The target is a type II toxin-antitoxin system RelE/ParE family toxin from Chitinophagaceae.

Target sequence: MAHTIVITPFAHNDEYEAYTWYEEQRIGLGEELLKELETAYQKISNNPEHYSFIDERKELRDFLIHRFPYLVVYRINGNTVEIIAVHHGKKHPSKKHGDKK

Starting nanobody, numbered sequentially along the chain: QVQLQESGGGSVQAGGSLRLSCVASGSDFNFYRIDWYRQAPGKQRELVAGIRGRGNPKYGDFVKGRFTISRDNAKNTVYLQMDSLKPEDTAVYYCAAGYLLSTAGQPPYWGHGTQVTVSS

Co-folded model of the target and the binder:
């Protein structure tokens, strides 16, 4: 049974920033990124417990999307998968430390 | 909070054309996918077309080829050009602002709708 996907406002902002950046590199490339993200969300929805935890509290998991260096961070809440973040892999785990500018 | 206002609806004979406009205010217009939905009496709302801030339109299967969605980011406006209209296109047309990718539920922001009536 596939889980329902809920995208948080934080994750939506991450999607927008990634999309915009790739569209500025080449028209259409951001759409390719969003296609890979959608594929990733479907895989997670179908088998959300398959992918590894990233934290000691065993609440958050991640999924590296195909082709682009982005990680989907999510958690399972009942029959719902909450997409918490979509961030560039090179900034994980230092996304919050001194590199925001 | 984005606010959306549709315009351009009206009555036309079958085979005619209309151009709908959706003007956004109060928020980051380019942050959203902007969709047109329609709802005929007694039917559920259905997606007509959607467009993101850099273009790349998508269409519902039944309207592809007759309708064209476009976007003018300088005017915070999305257009729906509707050609070769048929009586079955009669509906209230709604502009909606949603997330770039599908999520559970409906788009969070909706306009008030504009009536399109196509007579035989």

All structures and binding outcomes here are computed, with no experimental measurements behind them.

Step 1 mutates the binder's asparagine 56 to arginine and threonine 103 to serine. Asn56, in CDR2, hydrogen-bonds to the target's Glu31, while Thr103, in CDR3, bonds to the backbone of its Ile5 and Ile7. Scored against the target, this variant shows essentially no change in predicted affinity. Arg56 finds no stable partner and Ser103 keeps only Ile7, so the lost bonds seem dispensable here. The starting design remains the incumbent.

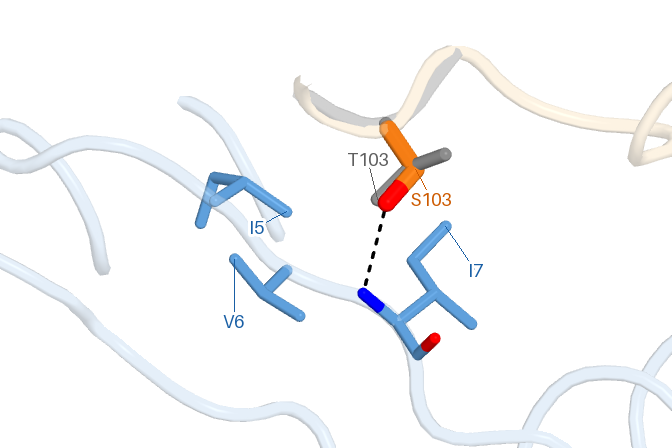
Threonine 103 to serine, with the old side chain in gray, the new one in orange and the target's Ile5, Val6 and Ile7 in blue. Each close-up shows one of several predicted models, with close polar atoms joined by dashes; the discussion ignores those that don't recur across predictions.

Step 2 changes phenylalanine 31 to isoleucine. This CDR1 ring lies against the target's His12, Asn13 and Tyr16, and its backbone hydrogen-bonds to His12. In the variant, the binder's modelled hold on the target is weaker. Ile31 keeps the bond but loses Asn13, probably because a short, branched side chain covers less of the helix. Phe31 stays.

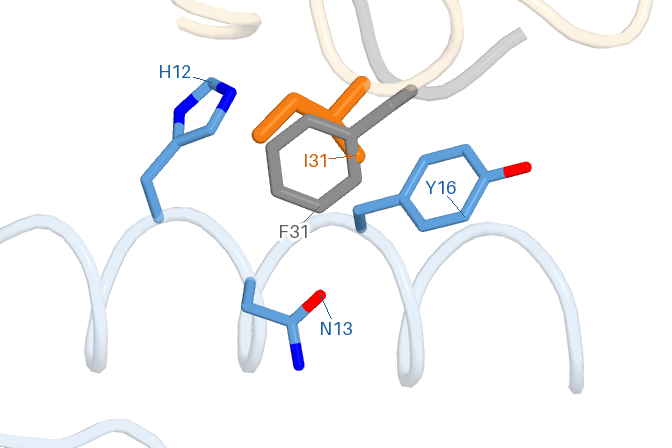
Phenylalanine 31 to isoleucine, beside the target's His12, Asn13 and Tyr16.

Step 3 takes phenylalanine 31 to glutamine, again replacing the ring on the target's His12, Asn13 and Tyr16. The mutation weakens predicted binding and is dropped. Gln31 also misses Asn13, and the binder's Asn56 and Leu100 each lose a hydrogen bond. A flexible polar chain seems a poor substitute for a flat aromatic face.

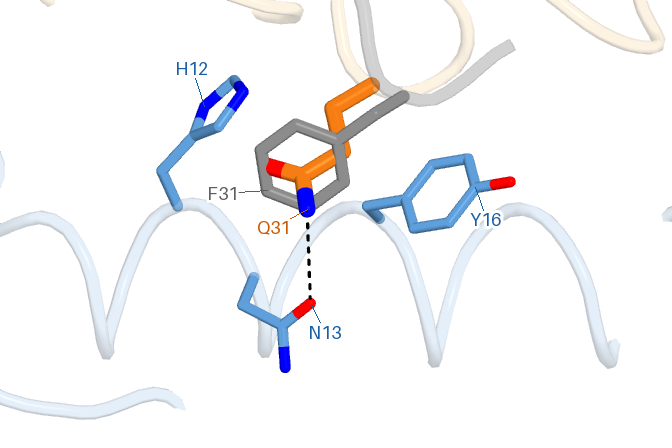
Phenylalanine 31 to glutamine, beside the target's His12, Asn13 and Tyr16.

Step 4 mutates tyrosine 32 to asparagine, at a CDR1 position that only grazes the target's His12. The expected effect on affinity is detrimental, so Tyr32 stays. Asn32 touches the target's Tyr16, but the neighboring Phe31 loses both His12 and Asn13. The tyrosine may matter by holding its loop in shape.

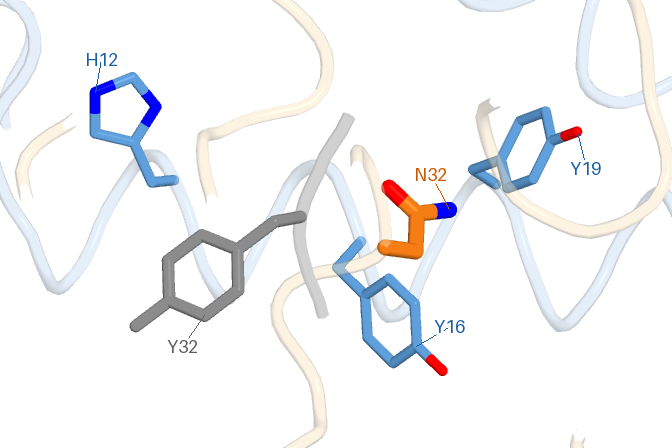
Tyrosine 32 to asparagine, with the target's His12, Tyr16 and Tyr19.

Step 5 tries phenylalanine 31 to tyrosine, at the position facing the target's His12, Asn13 and Tyr16. This variant scores about level with the incumbent in predicted affinity and is not adopted. Tyr31 reproduces all of the phenylalanine's contacts, which suggests that the ring does the work and the hydroxyl is merely tolerated.

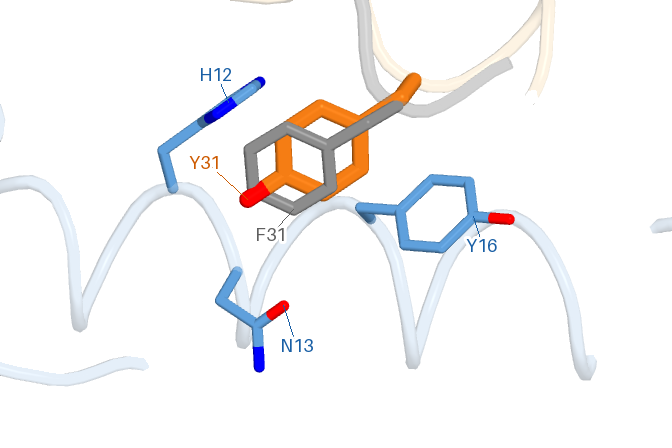
Phenylalanine 31 to tyrosine, beside the target's His12, Asn13 and Tyr16.

Step 6 pairs phenylalanine 31 to tryptophan with arginine 52 to methionine. Phe31 covers the same patch as before, while Arg52, in CDR2, forms a salt bridge with the target's Glu31 and rests on its Tyr19 and Leu34. The binder's predicted hold is far weaker, and the pair is dropped. No reliable bound structure emerges. The larger ring, the lost charge or both could be responsible.

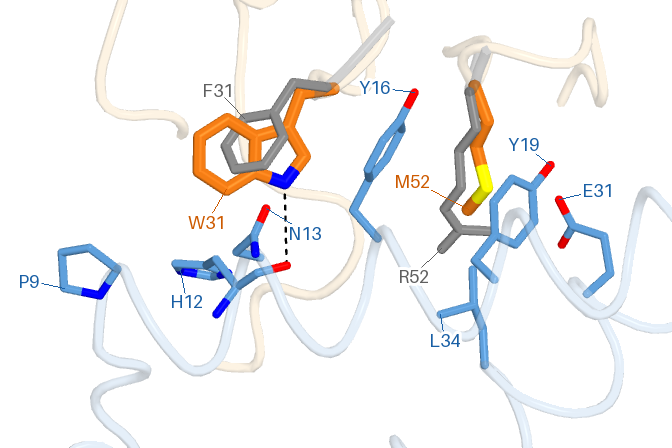
Phenylalanine 31 to tryptophan and arginine 52 to methionine, with target residues including His12, Tyr16, Tyr19 and Glu31.

Step 7 changes leucine 101 to arginine. This CDR3 leucine sits against the target's Leu34, Leu37 and Tyr41. The mutation greatly weakens predicted binding, so Leu101 stays. The variant cannot be placed on the target with confidence, plausibly because a long, charged side chain is costly to bury in this hydrophobic patch.

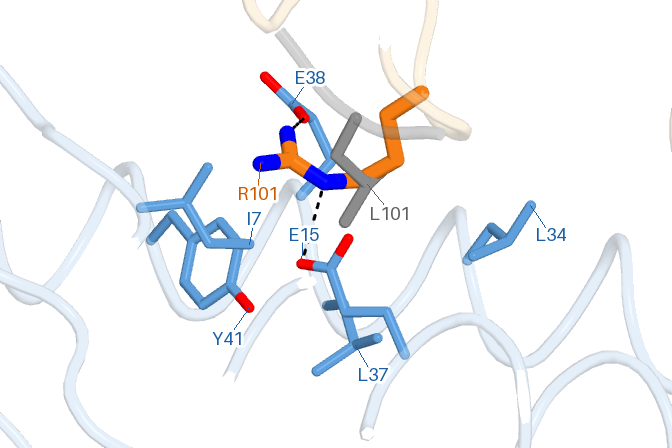
Leucine 101 to arginine, with target residues including Leu34, Leu37 and Tyr41.

Step 8 combines arginine 54 to serine with proline 107 to tyrosine. Arg54, in CDR2, touches the target's Tyr19 and Glu23 and forms a salt bridge with its Glu24, while Pro107, in CDR3, has no lasting contact. The expected effect on affinity is beneficial, making this the new incumbent. Ser54 hydrogen-bonds to the target's Tyr19 and Glu31. Tyr107 makes no stable contact either, but the adjacent Gln106 now lies on the target's Val6 and Ile7 and bonds to the Ile7 backbone. Either the new serine bonds or a reshaped CDR3 could explain the gain.

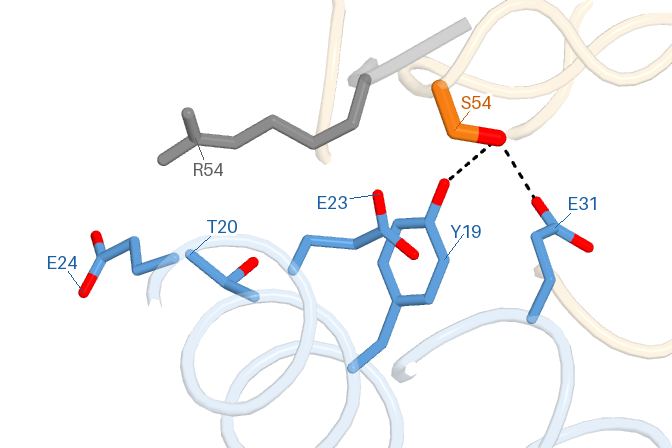
Arginine 54 to serine, with target residues including Tyr19, Glu24 and Glu31.

Step 9 mutates asparagine 56 to lysine and leucine 101 to tyrosine. Asn56 bonds to the target's Glu31, and Leu101 now touches its Leu34, Leu37, Glu38 and Tyr41. The variant shows a loss in computed affinity and is discarded. Lys56 has no steady partner, and Tyr101 bonds to the Leu34 backbone but misses Leu37. The binder shifts and its Arg52 loses the salt bridge. The ring may fit poorly, though the lysine could also contribute.

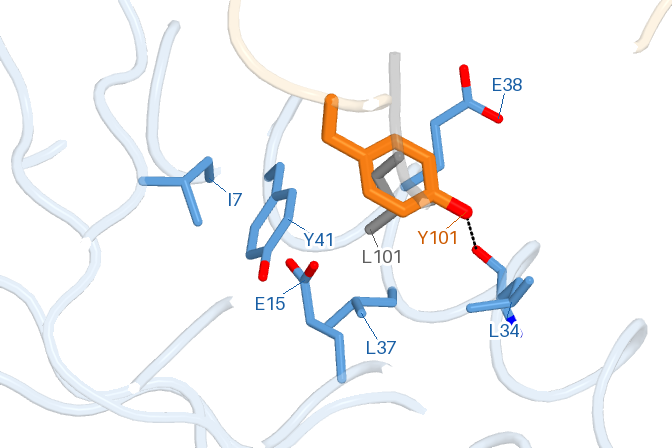
Leucine 101 to tyrosine, with target residues including Leu34, Leu37, Glu38 and Tyr41.

Step 10 makes three mutations: phenylalanine 31 to leucine, arginine 52 to tyrosine and leucine 100 to phenylalanine. On the target, Phe31 covers His12, Asn13 and Tyr16, Arg52 meets Glu31 and Leu34, and Leu100 of CDR3 touches His12, Tyr16 and Tyr19. The modelled hold is weaker, so the incumbent stands. Leu31 moves to Tyr16, Tyr19 and Leu34, while neither new aromatic residue makes a lasting contact. Those vacated contacts probably account for the loss, but no single mutation can be blamed.

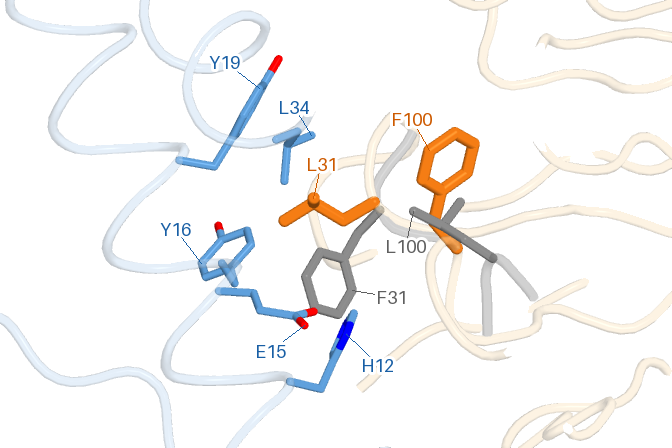
Phenylalanine 31 to leucine and leucine 100 to phenylalanine, with the old binder overlaid on the new pose near the target's His12, Tyr16, Tyr19 and Leu34.

Step 11 changes asparagine 56 to serine, leucine 100 to proline and leucine 101 to glycine. Asn56 bonds to the target's Glu31, Leu100 lies on its His12, Tyr16 and Tyr19, and Leu101 spans Leu34, Leu37, Glu38 and Tyr41. The trio leaves predicted binding roughly unchanged and is not kept. Ser56 and Gly101 only brush the target, and Pro100 touches Leu34. The binder shifts, however, bringing Phe31 onto the target's Glu15, Tyr19 and Leu34, which may make up for the missing leucines.

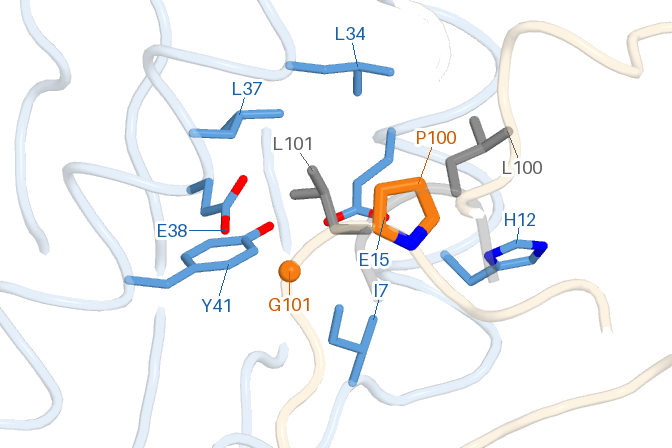
Leucine 100 to proline and leucine 101 to glycine, with target residues including His12, Leu34, Leu37 and Tyr41.

Step 12 pairs phenylalanine 31 to asparagine with leucine 100 to phenylalanine. Both old side chains rest on the target's His12 and Tyr16. The expected effect on affinity is severely detrimental, and both mutations are dropped. With no trustworthy pose, there are no contacts to inspect. Losing the ring at 31 is a likely contributor, given steps 2 and 3, but Phe100 may share the blame.

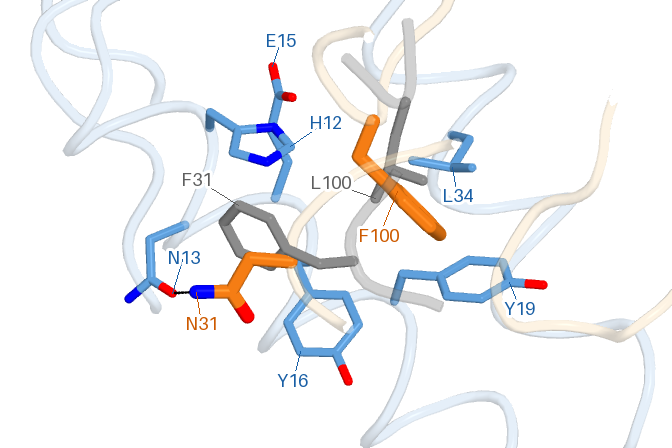
Phenylalanine 31 to asparagine and leucine 100 to phenylalanine, with target residues including His12, Tyr16 and Tyr19.

Step 13 mutates aspartate 28 to asparagine, asparagine 30 to glycine and leucine 100 to proline. In CDR1, Asp28 has no stable contact and Asn30 grazes the target's Tyr16, while Leu100 touches its His12, Tyr16 and Tyr19. The variant shows a gain in predicted affinity and becomes the incumbent. In a shifted pose, Asn28 meets the target's Tyr16, Tyr19 and Thr20, hydrogen-bonding to the last. Gly30 makes only glancing contact and Pro100 nothing steady. Phe31 trades Asn13 and its His12 bond for Glu15, Tyr19 and Leu34, much as in step 11. CDR1 seems to take over surface that Leu100 vacates, although the three mutations cannot be credited separately.

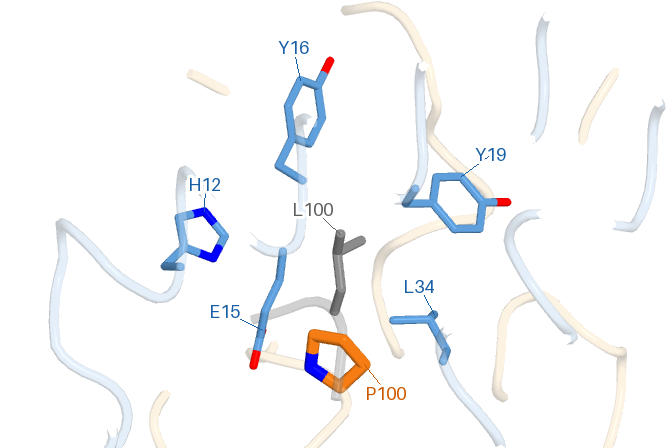
Leucine 100 to proline, with the target's His12, Glu15, Tyr16, Tyr19 and Leu34.

Step 14 changes tyrosine 99 to leucine, at a CDR3 position against the target's Ile7 and His12. The binder's predicted hold is stronger, and this becomes the incumbent. Leu99 keeps both partners. The binder's Pro108 now reaches His12 as Phe31 leaves it, and the Gly30 backbone bonds to the target's Tyr19. The smaller side chain may let the loops settle closer.

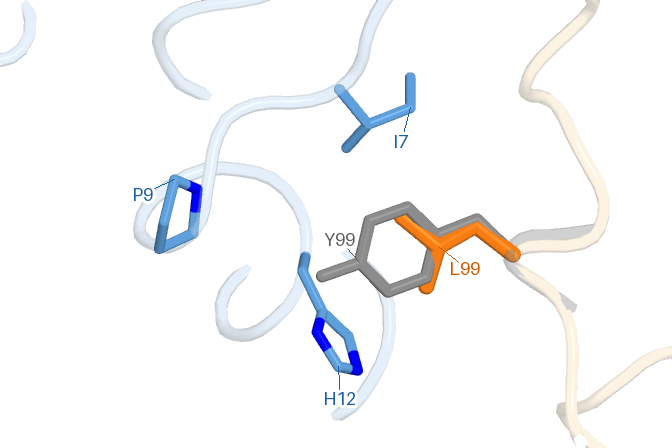
Tyrosine 99 to leucine, beside the target's Ile7, Pro9 and His12.

Step 15 combines glycine 30 to phenylalanine, tyrosine 32 to leucine and threonine 103 to alanine. Gly30 bonds to the target's Tyr19, Tyr32 now bonds to its His12 and lies on Tyr16, and Thr103 grips Ile5 through backbone and side chain. Together they sharply weaken predicted binding and are discarded. No dependable complex is found. Crowding at position 30 and the loss of two hydroxyl groups are all plausible causes.

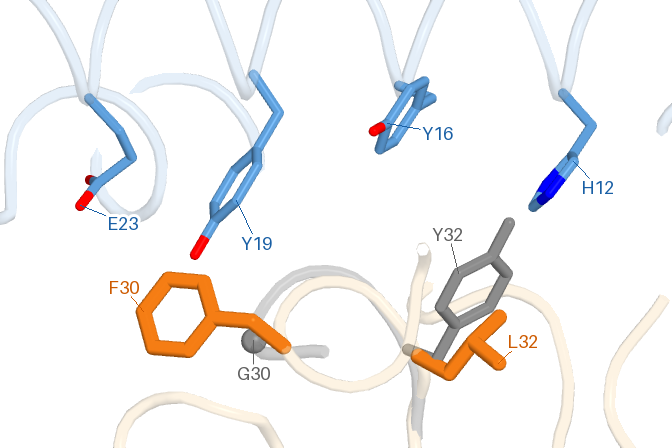
Glycine 30 to phenylalanine and tyrosine 32 to leucine, with the target's His12, Tyr16, Tyr19 and Glu23.

Step 16 pairs phenylalanine 31 to tyrosine with leucine 99 to tryptophan. Phe31 sits among the target's Glu15, Tyr16, Tyr19 and Leu34, and Leu99 touches its Ile7 and His12. The expected effect on affinity is detrimental, so the incumbent stands. Both new residues hydrogen-bond to His12, and Tyr31 also bonds to Glu15 and Tyr19. However, the binder's Gly30 and Tyr32 lose their bonds and Pro108 leaves His12. Bulk at 99 may undo step 14, though Tyr31 is untested alone in this pose.

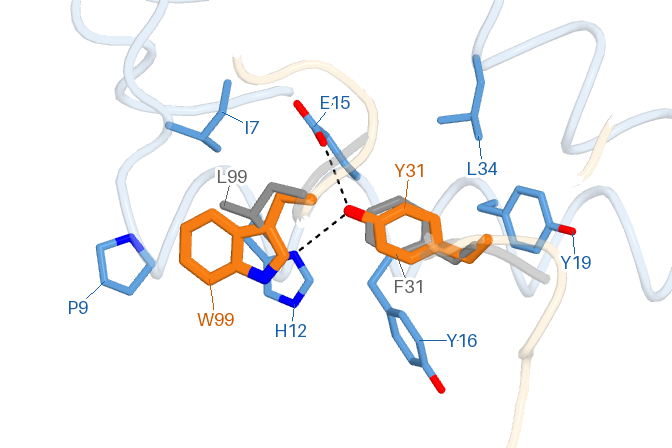
Phenylalanine 31 to tyrosine and leucine 99 to tryptophan, with target residues including Ile7, His12, Glu15 and Tyr19.

Step 17 tests leucine 101 to tyrosine by itself. Here the leucine touches the target's Leu37, Glu38 and Tyr41. The variant shows a large loss in predicted affinity and is dropped. Tyr101 touches Leu34 and Glu38 but misses Leu37 and Tyr41, and the binder's Thr103 no longer nestles against the target's Ile5. The ring probably cannot seat where leucine does.

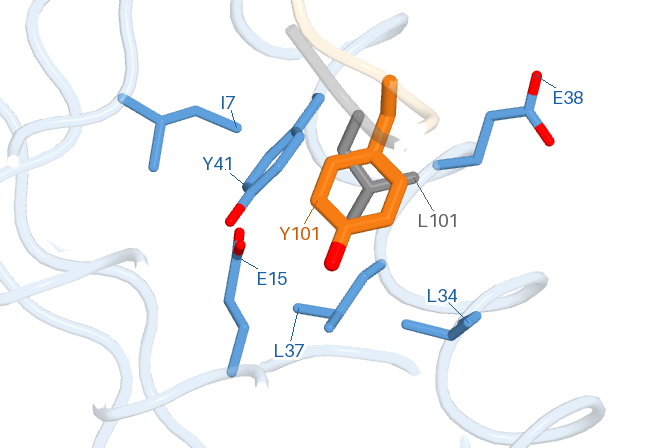
Leucine 101 to tyrosine, with target residues including Leu34, Leu37, Glu38 and Tyr41.

The best design overall is the one from step 14, carrying Asn28, Gly30, Ser54, Leu99, Pro100 and Tyr107. It is predicted to bind far better than the starting nanobody, with a confidently modelled interface.

Final sequence: QVQLQESGGGSVQAGGSLRLSCVASGSNFGFYRIDWYRQAPGKQRELVAGIRGSGNPKYGDFVKGRFTISRDNAKNTVYLQMDSLKPEDTAVYYCAAGLPLSTAGQYPYWGHGTQVTVSS

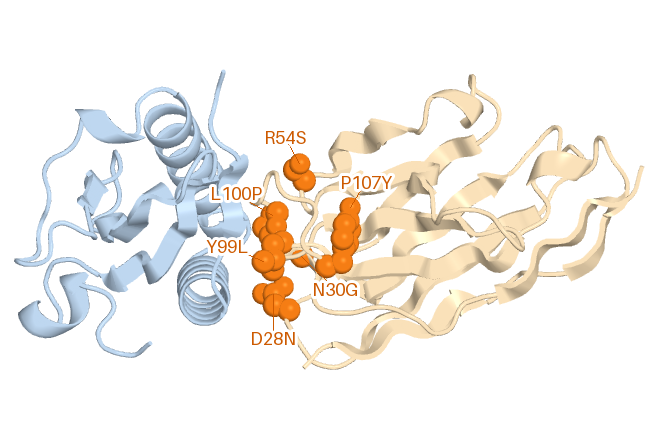
The final complex, with the target in pale blue, the binder in pale orange and side chains that differ from the start as orange spheres.

For this target, the predictions favor a CDR1 that covers the helix running from His12 to Tyr19. That means an aromatic ring at binder position 31, reaching across to the target's Leu34, and tyrosine at 32 against His12 and Tyr16. Asn28 and Gly30 supply backbone hydrogen bonds to Tyr16 and Tyr19, although their benefit appears only in combination with Pro100.

In CDR3, the predictions favor medium-sized aliphatic side chains: leucine at 99 against the target's Ile7 and His12, and leucine at 101 against its Leu37, Glu38 and Tyr41. Binder residues 102 to 104 and Gln106 hydrogen-bond to the backbone of the target's strand at Ile5 and Ile7. CDR2 contributes Arg52, whose salt bridge ends up with the target's Glu38 and whose role is never tested alone.

The choices to avoid are nonaromatic residues at 31, asparagine at 32, large rings at 99, and arginine or tyrosine at 101. Extra hydrogen bonds are no guarantee of better predicted binding when they displace contacts already in place.